# Reading the interface of a minibinder and a leucine-rich repeat protein

The starting design is an 87-residue minibinder that lays its fifth strand alongside a strand of its target, a leucine-rich repeat domain-containing protein from *Algoriphagus lacus*. All structures and outcomes here are computed, not measured, with binding changes reflecting how a model rates each predicted interface.

Target sequence: MEGLELSELKEFEVHYCNALESVNGITGFSNNLIKVVFDNCKKLKYYEGLRFALNIEVLIMTNCGDIPSLFWLSDLKKLKLLNFFNTKLVDGDTSFCLPIDEVIFKNQNYYNFKQVDFDRNN

Starting design: MRASALLRIVPPTGASASDIDEIEFTAQFGPDAPPITVRKLRTELSADGKEAYLIFFAVDGGVLRLRMSPEQADEFLAELREALRRR

The predicted pose of the binder on its target:
């Protein structure tokens, strides 16, 4: 038995997995994912596989390894909450976060949009 | 749709009786993903009974939490029980 397909997986959370470097292979169970959490995954650096999780509504990447770019957020049309607090965005381009209802991150001087630009009090 | 969870029970090097609580679980996010060795598995159902949670505690302190249908969880747990029986 080589493995089990988790095609009905709805939430996927990983906490304190210090050997994890990539999530590019989640395509096999991404169709039903609603919530994805990476927390304290300090070696994580290849995030682009998340682009295939087209139905996610909540994405949390807190206290994790640096994110090279968030360009792939444009594929995530249902994303309502994005939180990458204490995770650095290398290219500094937070413009891909603008369509998302709730966005949480720690400001860096080189980001083009800051947390205040995402505070939605209306 | 091609990703798989590969469960492998690793015999203890020291042959400890408590080693039946250790489970090697590989979550494959691609062919290069490192395996996660699970020391404890916890299962829960949602209050309405429509969701199942599988919570894997890794020996290195990592935690993997999965939410799925109860039917999918039963299938996974059946595979796990069979693997443990063959030890």
């Amino acid at each position: 038995m080589e493995g089990l397909e988790l095609s009905e997986l709805k939430e996927f959370e990983v906490h304190y997995c210090n050997a994890l470097e990539s999530v590019n292979g989640i395509t096999g169970f991404s169709n039903n994912l609603i919530k994805v959490v990476f927390d304290n995954c300090k070696k994580l650096k290849y995030y682009e596989g998340l682009r295939f999780a087209l139905n996610i509504e909540v994405l949390i990447m807190t206290n994790c390894g640096d994110i090279p770019s968030l360009f792939w957020l444009s594929d995530l049309k249902k994303l309502k909450l994005l939180n990458f607090f204490n995770t650095k965005l290398v290219d500094g381009d937070t413009s891909f976060c603008l369509p998302i209802d709730e966005v949480i991150f720690k400001n860096q001087n080189y980001y083009n949009f800051k947390q205040v630009d995402f505070d939605r009090n209306n | 749709m091609r990703a798989s969870a590969l469960l492998r029970i690793v015999p203890p090097t020291g042959a400890s009786a408590s080693d039946i609580d250790e489970i090697e679980f590989t979550a494959q996010f691609g062919p290069d993903a490192p395996p996660i060795t699970v020391r404890k598995l916890r299962t829960e159902l949602s209050a309405d009974g429509k969701e199942a949670y599988l919570i894997f505690f890794a020996v290195d302190g990592g935690v993997l939490r999965l939410r799925m249908s109860p039917e999918q969880a039963d299938e996974f747990l059946a595979e796990l029980r069979e693997a443990l029986r063959r030890r």

Binder Val63, Arg65 and Arg67 form backbone hydrogen bonds with the target, while Leu64 and Leu66 cover target Phe12. Below, target residues are labelled as such; all others belong to the binder. Each design modifies the parent sequence, meaning the best so far.

## p.Glu51Leu/p.Arg67Glu

What happens when one charge is removed and another reversed?

Prediction: The pair is strongly disfavored by the calculation. Glu51 and Arg67 originally form salt bridges with target Lys10 and Glu11, respectively. No reliable pose emerges afterward, so lost pairing and charge repulsion are only plausible explanations.

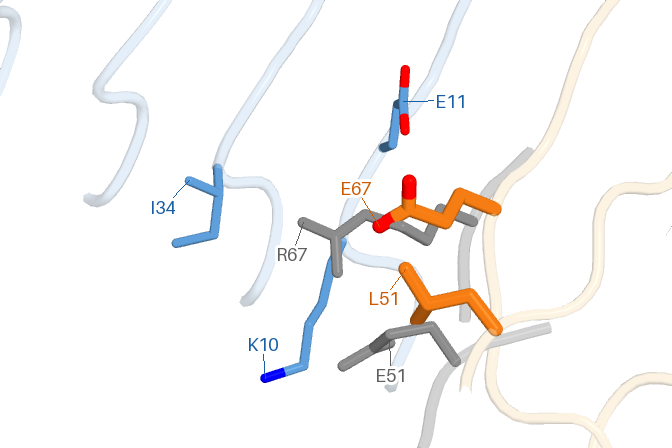
Replacements p.Glu51Leu/p.Arg67Glu, with old side chains gray, new ones orange, and target Lys10 and Glu11 blue. The close-ups each come from a single predicted structure, whose polar contacts are dashed; the discussion ignores those that don't recur across predictions.

## p.Phe29Tyr

Does adding a hydroxyl to this loop residue matter?

Prediction: Predicted affinity is essentially unchanged, and the parent sequence stays. The ring still meets target Phe12 and trades target Phe29 for target Leu20, apparently an even exchange.

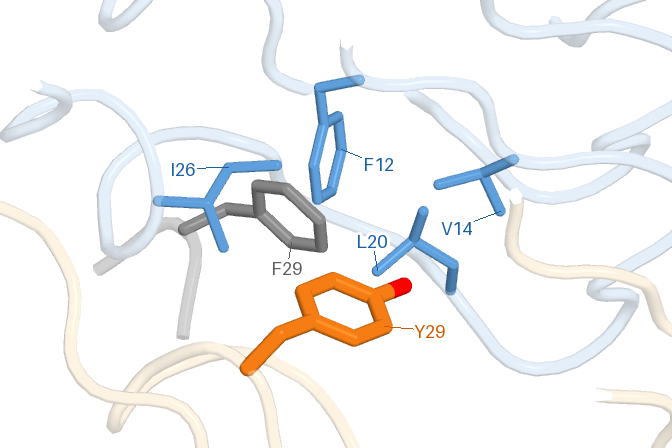
Overlaid binders show p.Phe29Tyr with target Phe12 and Leu20.

## p.Gly30Phe/p.Val63Ile

Is there room for two larger hydrophobic residues?

Prediction: The design outperforms in silico and becomes the parent sequence. Gly30 only grazes target Gly25, whereas Phe30 lies against target Phe12, Leu20, Val23, Gly25 and Phe29. Binder Phe29 leaves target Phe12, and Ile63 keeps the backbone bond to target His15. Covering the nonpolar patch probably helps, though neither replacement is tested alone.

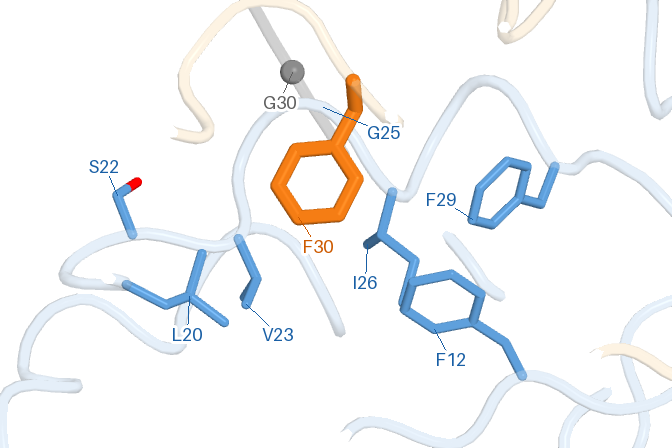
Overlaid binders show p.Gly30Phe with target Phe12, Leu20 and Val23.

## p.Ala3Tyr/p.Met68Trp

What do two more aromatic rings bring?

Prediction: Predicted affinity decreases. Tyr3 remains peripheral, while Trp68 presses on target Leu6, Glu8 and Leu9, which methionine only brushes in the parent sequence. However, Glu51 loses its salt bridge and Pro34 leaves target Ala19 and Leu20, suggesting that added bulk disturbs the wider fit.

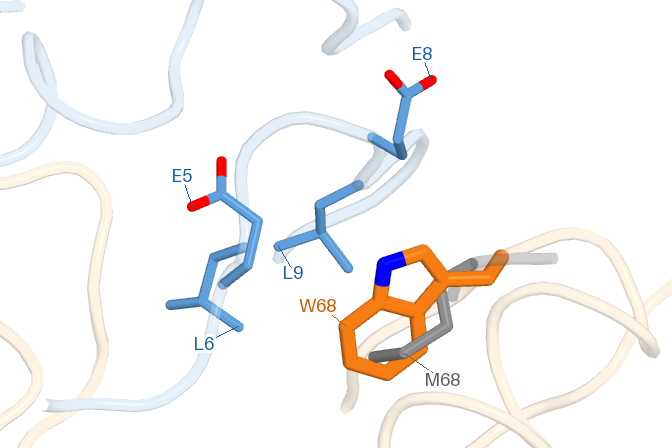
Replacement p.Met68Trp with target Leu6, Glu8 and Leu9.

## p.Leu6Val

How does a shorter side chain fare on the first strand?

Prediction: It is computed to be about neutral, and Leu6 stays. Either residue rests against target Gly3, so leucine's extra reach seems unimportant in this setting.

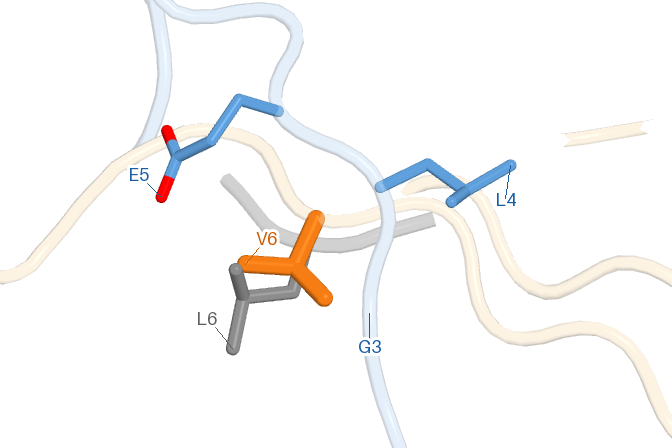
Replacement p.Leu6Val with target Gly3, Leu4 and Glu5.

## p.Phe30Met/p.Asp32Trp

What if the loop carries a ring two positions later?

Prediction: The pair is expected to hurt. Met30 retains only target Phe12 and Phe29 from phenylalanine's patch. Trp32 covers much of that surface but lacks aspartate's hydrogen bonds to target Ser22 and Asn24. The new packing may not repay those losses.

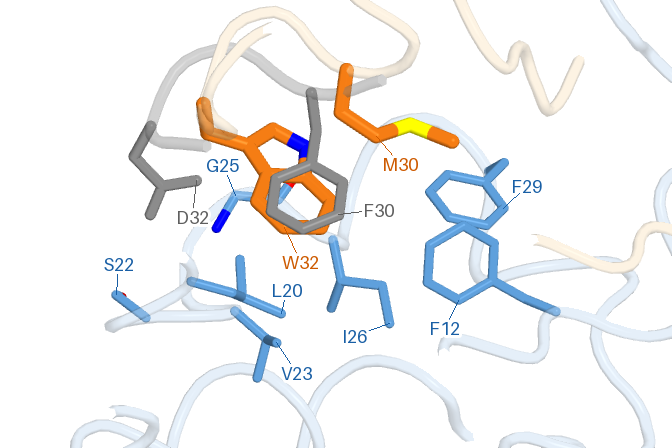
Replacements p.Phe30Met/p.Asp32Trp with target Phe12, Ser22 and Phe29.

## p.Gly62Ser

What does a small side chain do in place of this fifth-strand glycine?

Prediction: Predicted affinity increases, and Ser62 is carried forward. Glycine skims target His15, Tyr16 and Cys17; serine settles against that cysteine, and binder Phe29 regains target Phe12. Being less flexible, serine may also steady the strand.

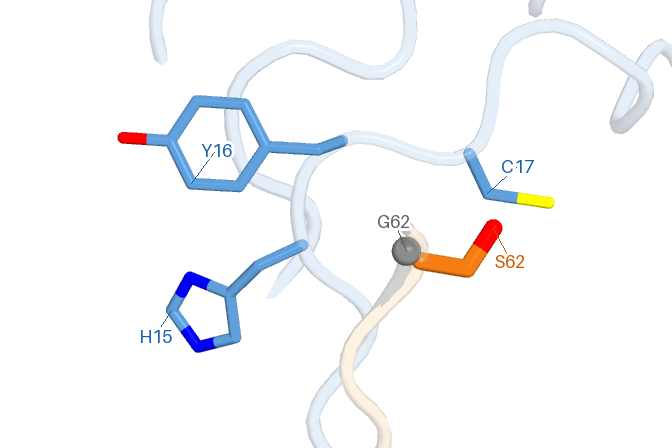
Replacement p.Gly62Ser with target His15, Tyr16 and Cys17.

## p.Arg8Glu/p.Phe29Ile

How does a charge reversal combine with removing a ring?

Prediction: The design underperforms in silico. Position 8 has no stable target partner either way. Ile29 keeps target Phe12 and adds target Val14, but Asp32 loses its hydrogen bond to target Gly25 and Pro34 leaves target Leu20. Loop rearrangement could be responsible, as could added negative charge near an acidic target segment.

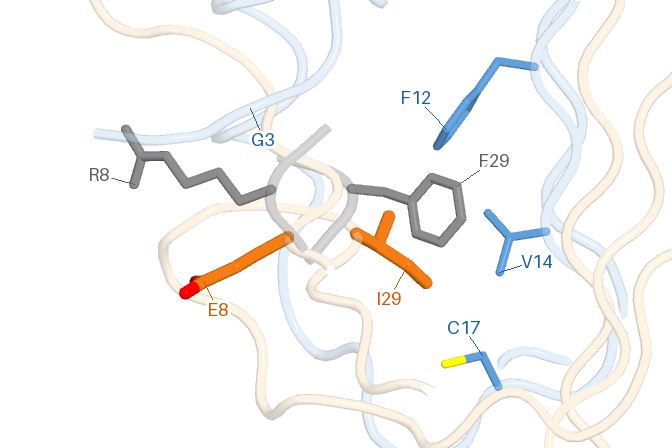
Replacements p.Arg8Glu/p.Phe29Ile with target Gly3, Phe12 and Val14.

## p.Met68Lys

Can lysine stand in for the similarly long methionine?

Prediction: It is computed to be strongly unfavorable. Met68 sits against target Leu6, while Lys68 makes only glancing contact there. A charged tip probably suits the surface around target Leu6 and Leu9 poorly, despite nearby glutamates.

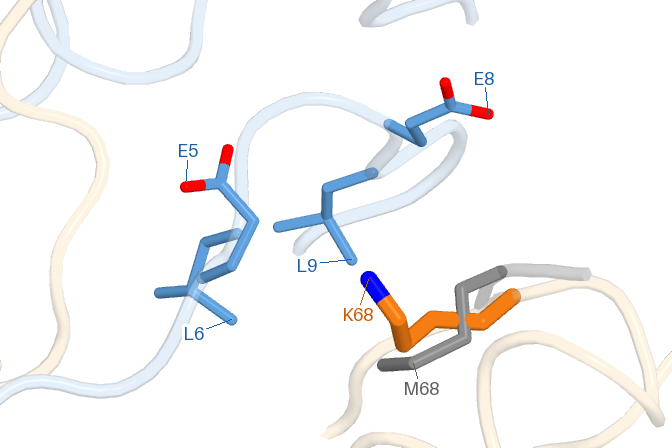
Replacement p.Met68Lys with target Glu5, Leu6, Glu8 and Leu9.

## p.Arg8Asn/p.Phe30Ile

What follows from a neutral position 8 and an aliphatic position 30?

Prediction: The design roughly ties in silico and is not kept. Asn8, like arginine, finds no lasting partner. Ile30 holds target Phe12, Val23 and Gly25, exchanging target Ile26 and Phe29 for target Leu20. This patch seems to accept hydrophobic bulk without a ring.

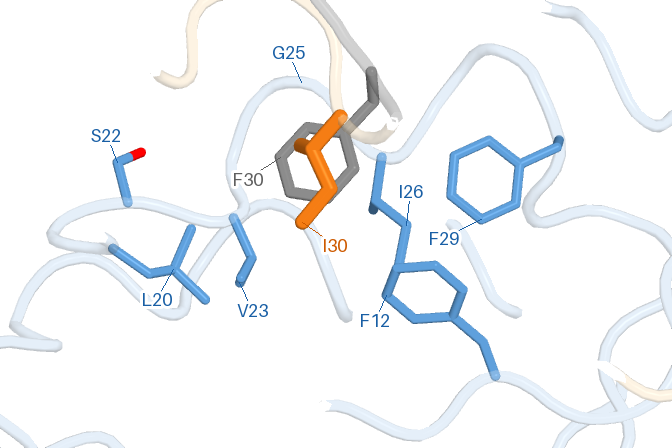
Replacement p.Phe30Ile with target Phe12, Leu20 and Val23.

## p.Ala5Phe/p.Leu7Val

What if one first-strand residue grows while another shrinks?

Prediction: The pair is favored by the calculation and joins the parent sequence. Phe5 keeps alanine's packing with target Leu6 and Phe29 and adds target Leu9 and Phe12, though its backbone bond to target Gly28 goes. Val7 stays backbone-bonded to target Leu4 while its packing moves to target Leu6. Better filling of this hydrophobic surface is a likely reason, but the two contributions cannot be separated.

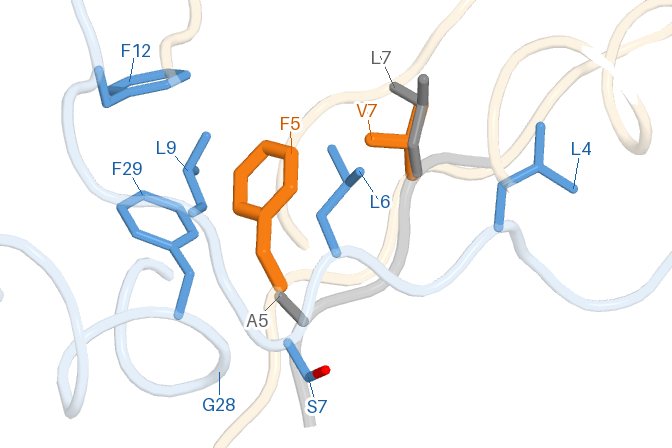
Replacements p.Ala5Phe/p.Leu7Val with target Leu4, Leu6, Leu9 and Phe12.

## p.Phe5Ile/p.Ile9Gly

How does the same strand respond to two smaller residues?

Prediction: Predicted affinity decreases. Ile5 gives up the ring's packing and the backbone bond to target Leu6, while Gly9 loses isoleucine's contact with target Leu4. Together they appear to loosen the strand's hold.

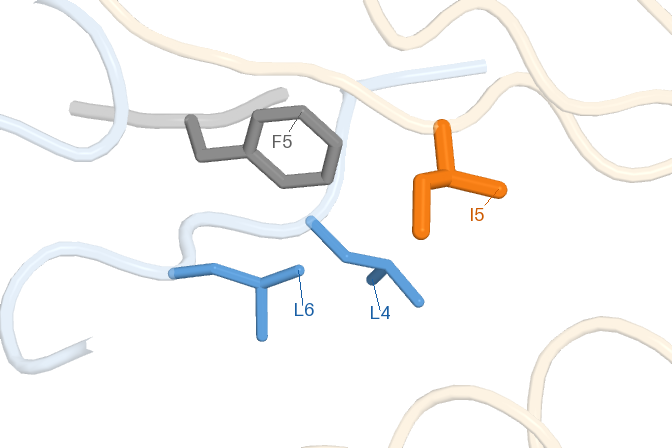
Overlaid binders show p.Phe5Ile with target Leu4 and Leu6.

## p.Leu6Val

How does this replacement fare between Phe5 and Val7?

Prediction: Here it is expected to hurt. Leu6 now leans on target Glu5, whereas valine meets target Gly3. Earlier, both residues shared one partner, which may explain why a previously neutral replacement now carries a cost.

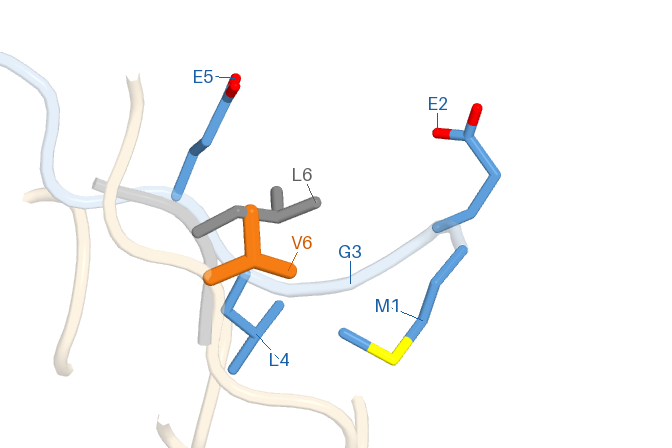
Replacement p.Leu6Val with target Gly3 and Glu5.

## p.Arg2Lys/p.Ile9Val

Do two conservative replacements make a difference?

Prediction: The design underperforms in silico. Lys2 loses arginine's faint contact with target Glu5, and Val9 scarcely reaches target Leu4, against which isoleucine packs. Ser4 also loses its hydrogen bond to target Glu5. Reach at position 9 may matter, though it is not isolated here.

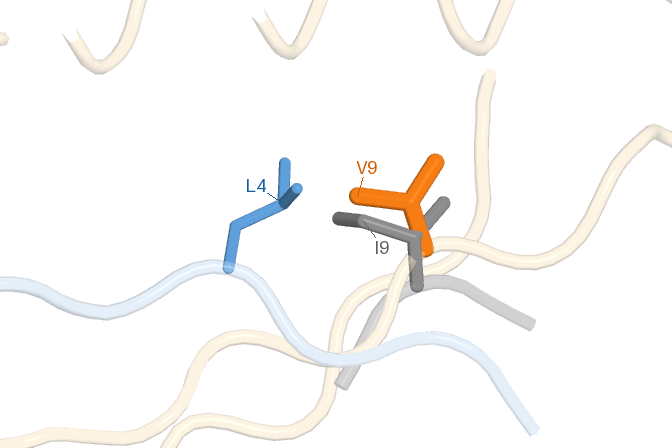
Replacement p.Ile9Val with target Leu4.

## p.Val7Glu/p.Ile63Gln

What do polar side chains do on the two pairing strands?

Prediction: They are disfavored by the calculation. Gln63 preserves the backbone bond to target His15, but Glu7 loses valine's contacts with target Leu4 and Leu6, and the binder shifts position. Placing a charge beside those leucines is the likelier cause.

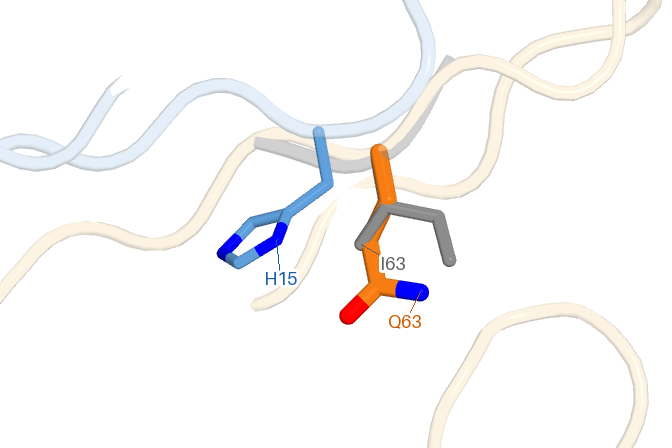
Replacement p.Ile63Gln with target His15.

## p.Met1Gln/p.Val7Ala

What about a polar first residue and a smaller, still nonpolar position 7?

Prediction: The pair is computed to be unfavorable. Met1 has no steady partner, and Gln1 merely grazes target Asn31. Ala7 loses valine's backbone bond and packing, while Phe5 leaves target Leu9 and Phe12. This suggests that position 7 helps seat the nearby ring.

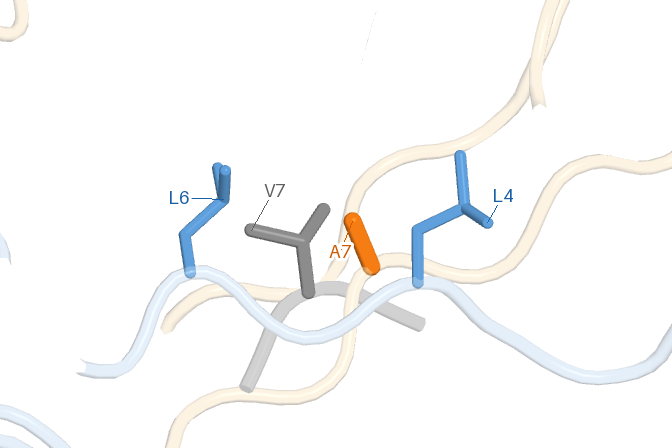
Replacement p.Val7Ala with target Leu4 and Leu6.

## p.Arg8Asn

What does removing this charge do on its own?

Prediction: Predicted affinity holds about level, and Arg8 stays. Arginine brushes target Gly3, whereas asparagine rests on target Met1. Ser62 gains a hydrogen bond to target Tyr16 as Ser4 loses one to target Glu5, so the changes may cancel.

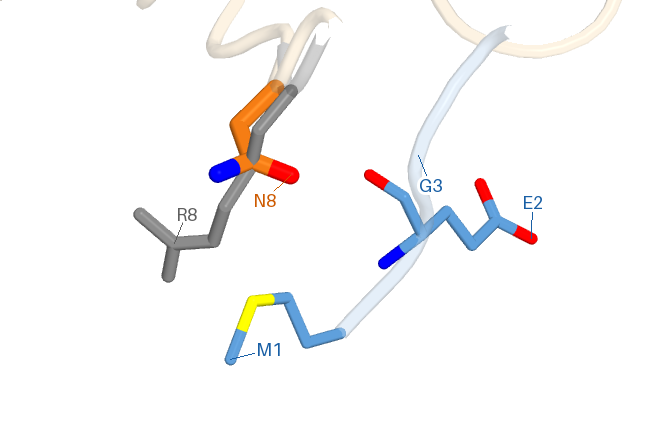
Replacement p.Arg8Asn with target Met1, Glu2 and Gly3.

## p.Ala5Phe/p.Leu7Val/p.Gly30Phe/p.Gly62Ser/p.Val63Ile

These retained replacements make up the best design overall, which far outperforms the start in silico and has a confidently modelled interface.

Final design: MRASFLVRIVPPTGASASDIDEIEFTAQFFPDAPPITVRKLRTELSADGKEAYLIFFAVDGSILRLRMSPEQADEFLAELREALRRR

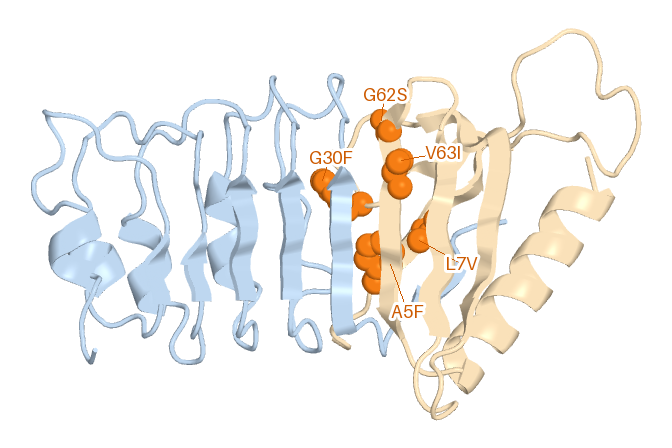
The final complex, with the target pale blue, the binder pale orange and replaced side chains as orange spheres.

The predictions favor backbone pairing along two binder strands: positions 5 and 7 with target Leu6 and Leu4, and positions 63, 65 and 67 with the stretch from target Lys10 to His15. They also favor hydrophobic cover for target Leu4, Leu6, Leu9 and Phe12, supplied by binder Phe5, Val7, Ile9, Leu64, Leu66 and Met68. In the loop, phenylalanine or tyrosine serves at 29, and phenylalanine or isoleucine at 30.

Around this core, the calculation prefers serine to glycine at 62 and, beside Phe5 and Val7, leucine to valine at 6. The best design keeps Glu51 opposite target Lys10, and Arg65 and Arg67 opposite target glutamates.

The clearest thing to avoid is lysine at 68. Evidence from paired replacements also argues against tryptophan there, trimming positions 5, 7 or 9, putting a charge at 7, sacrificing Asp32's hydrogen bonds, and disrupting the salt bridges at 51 and 67.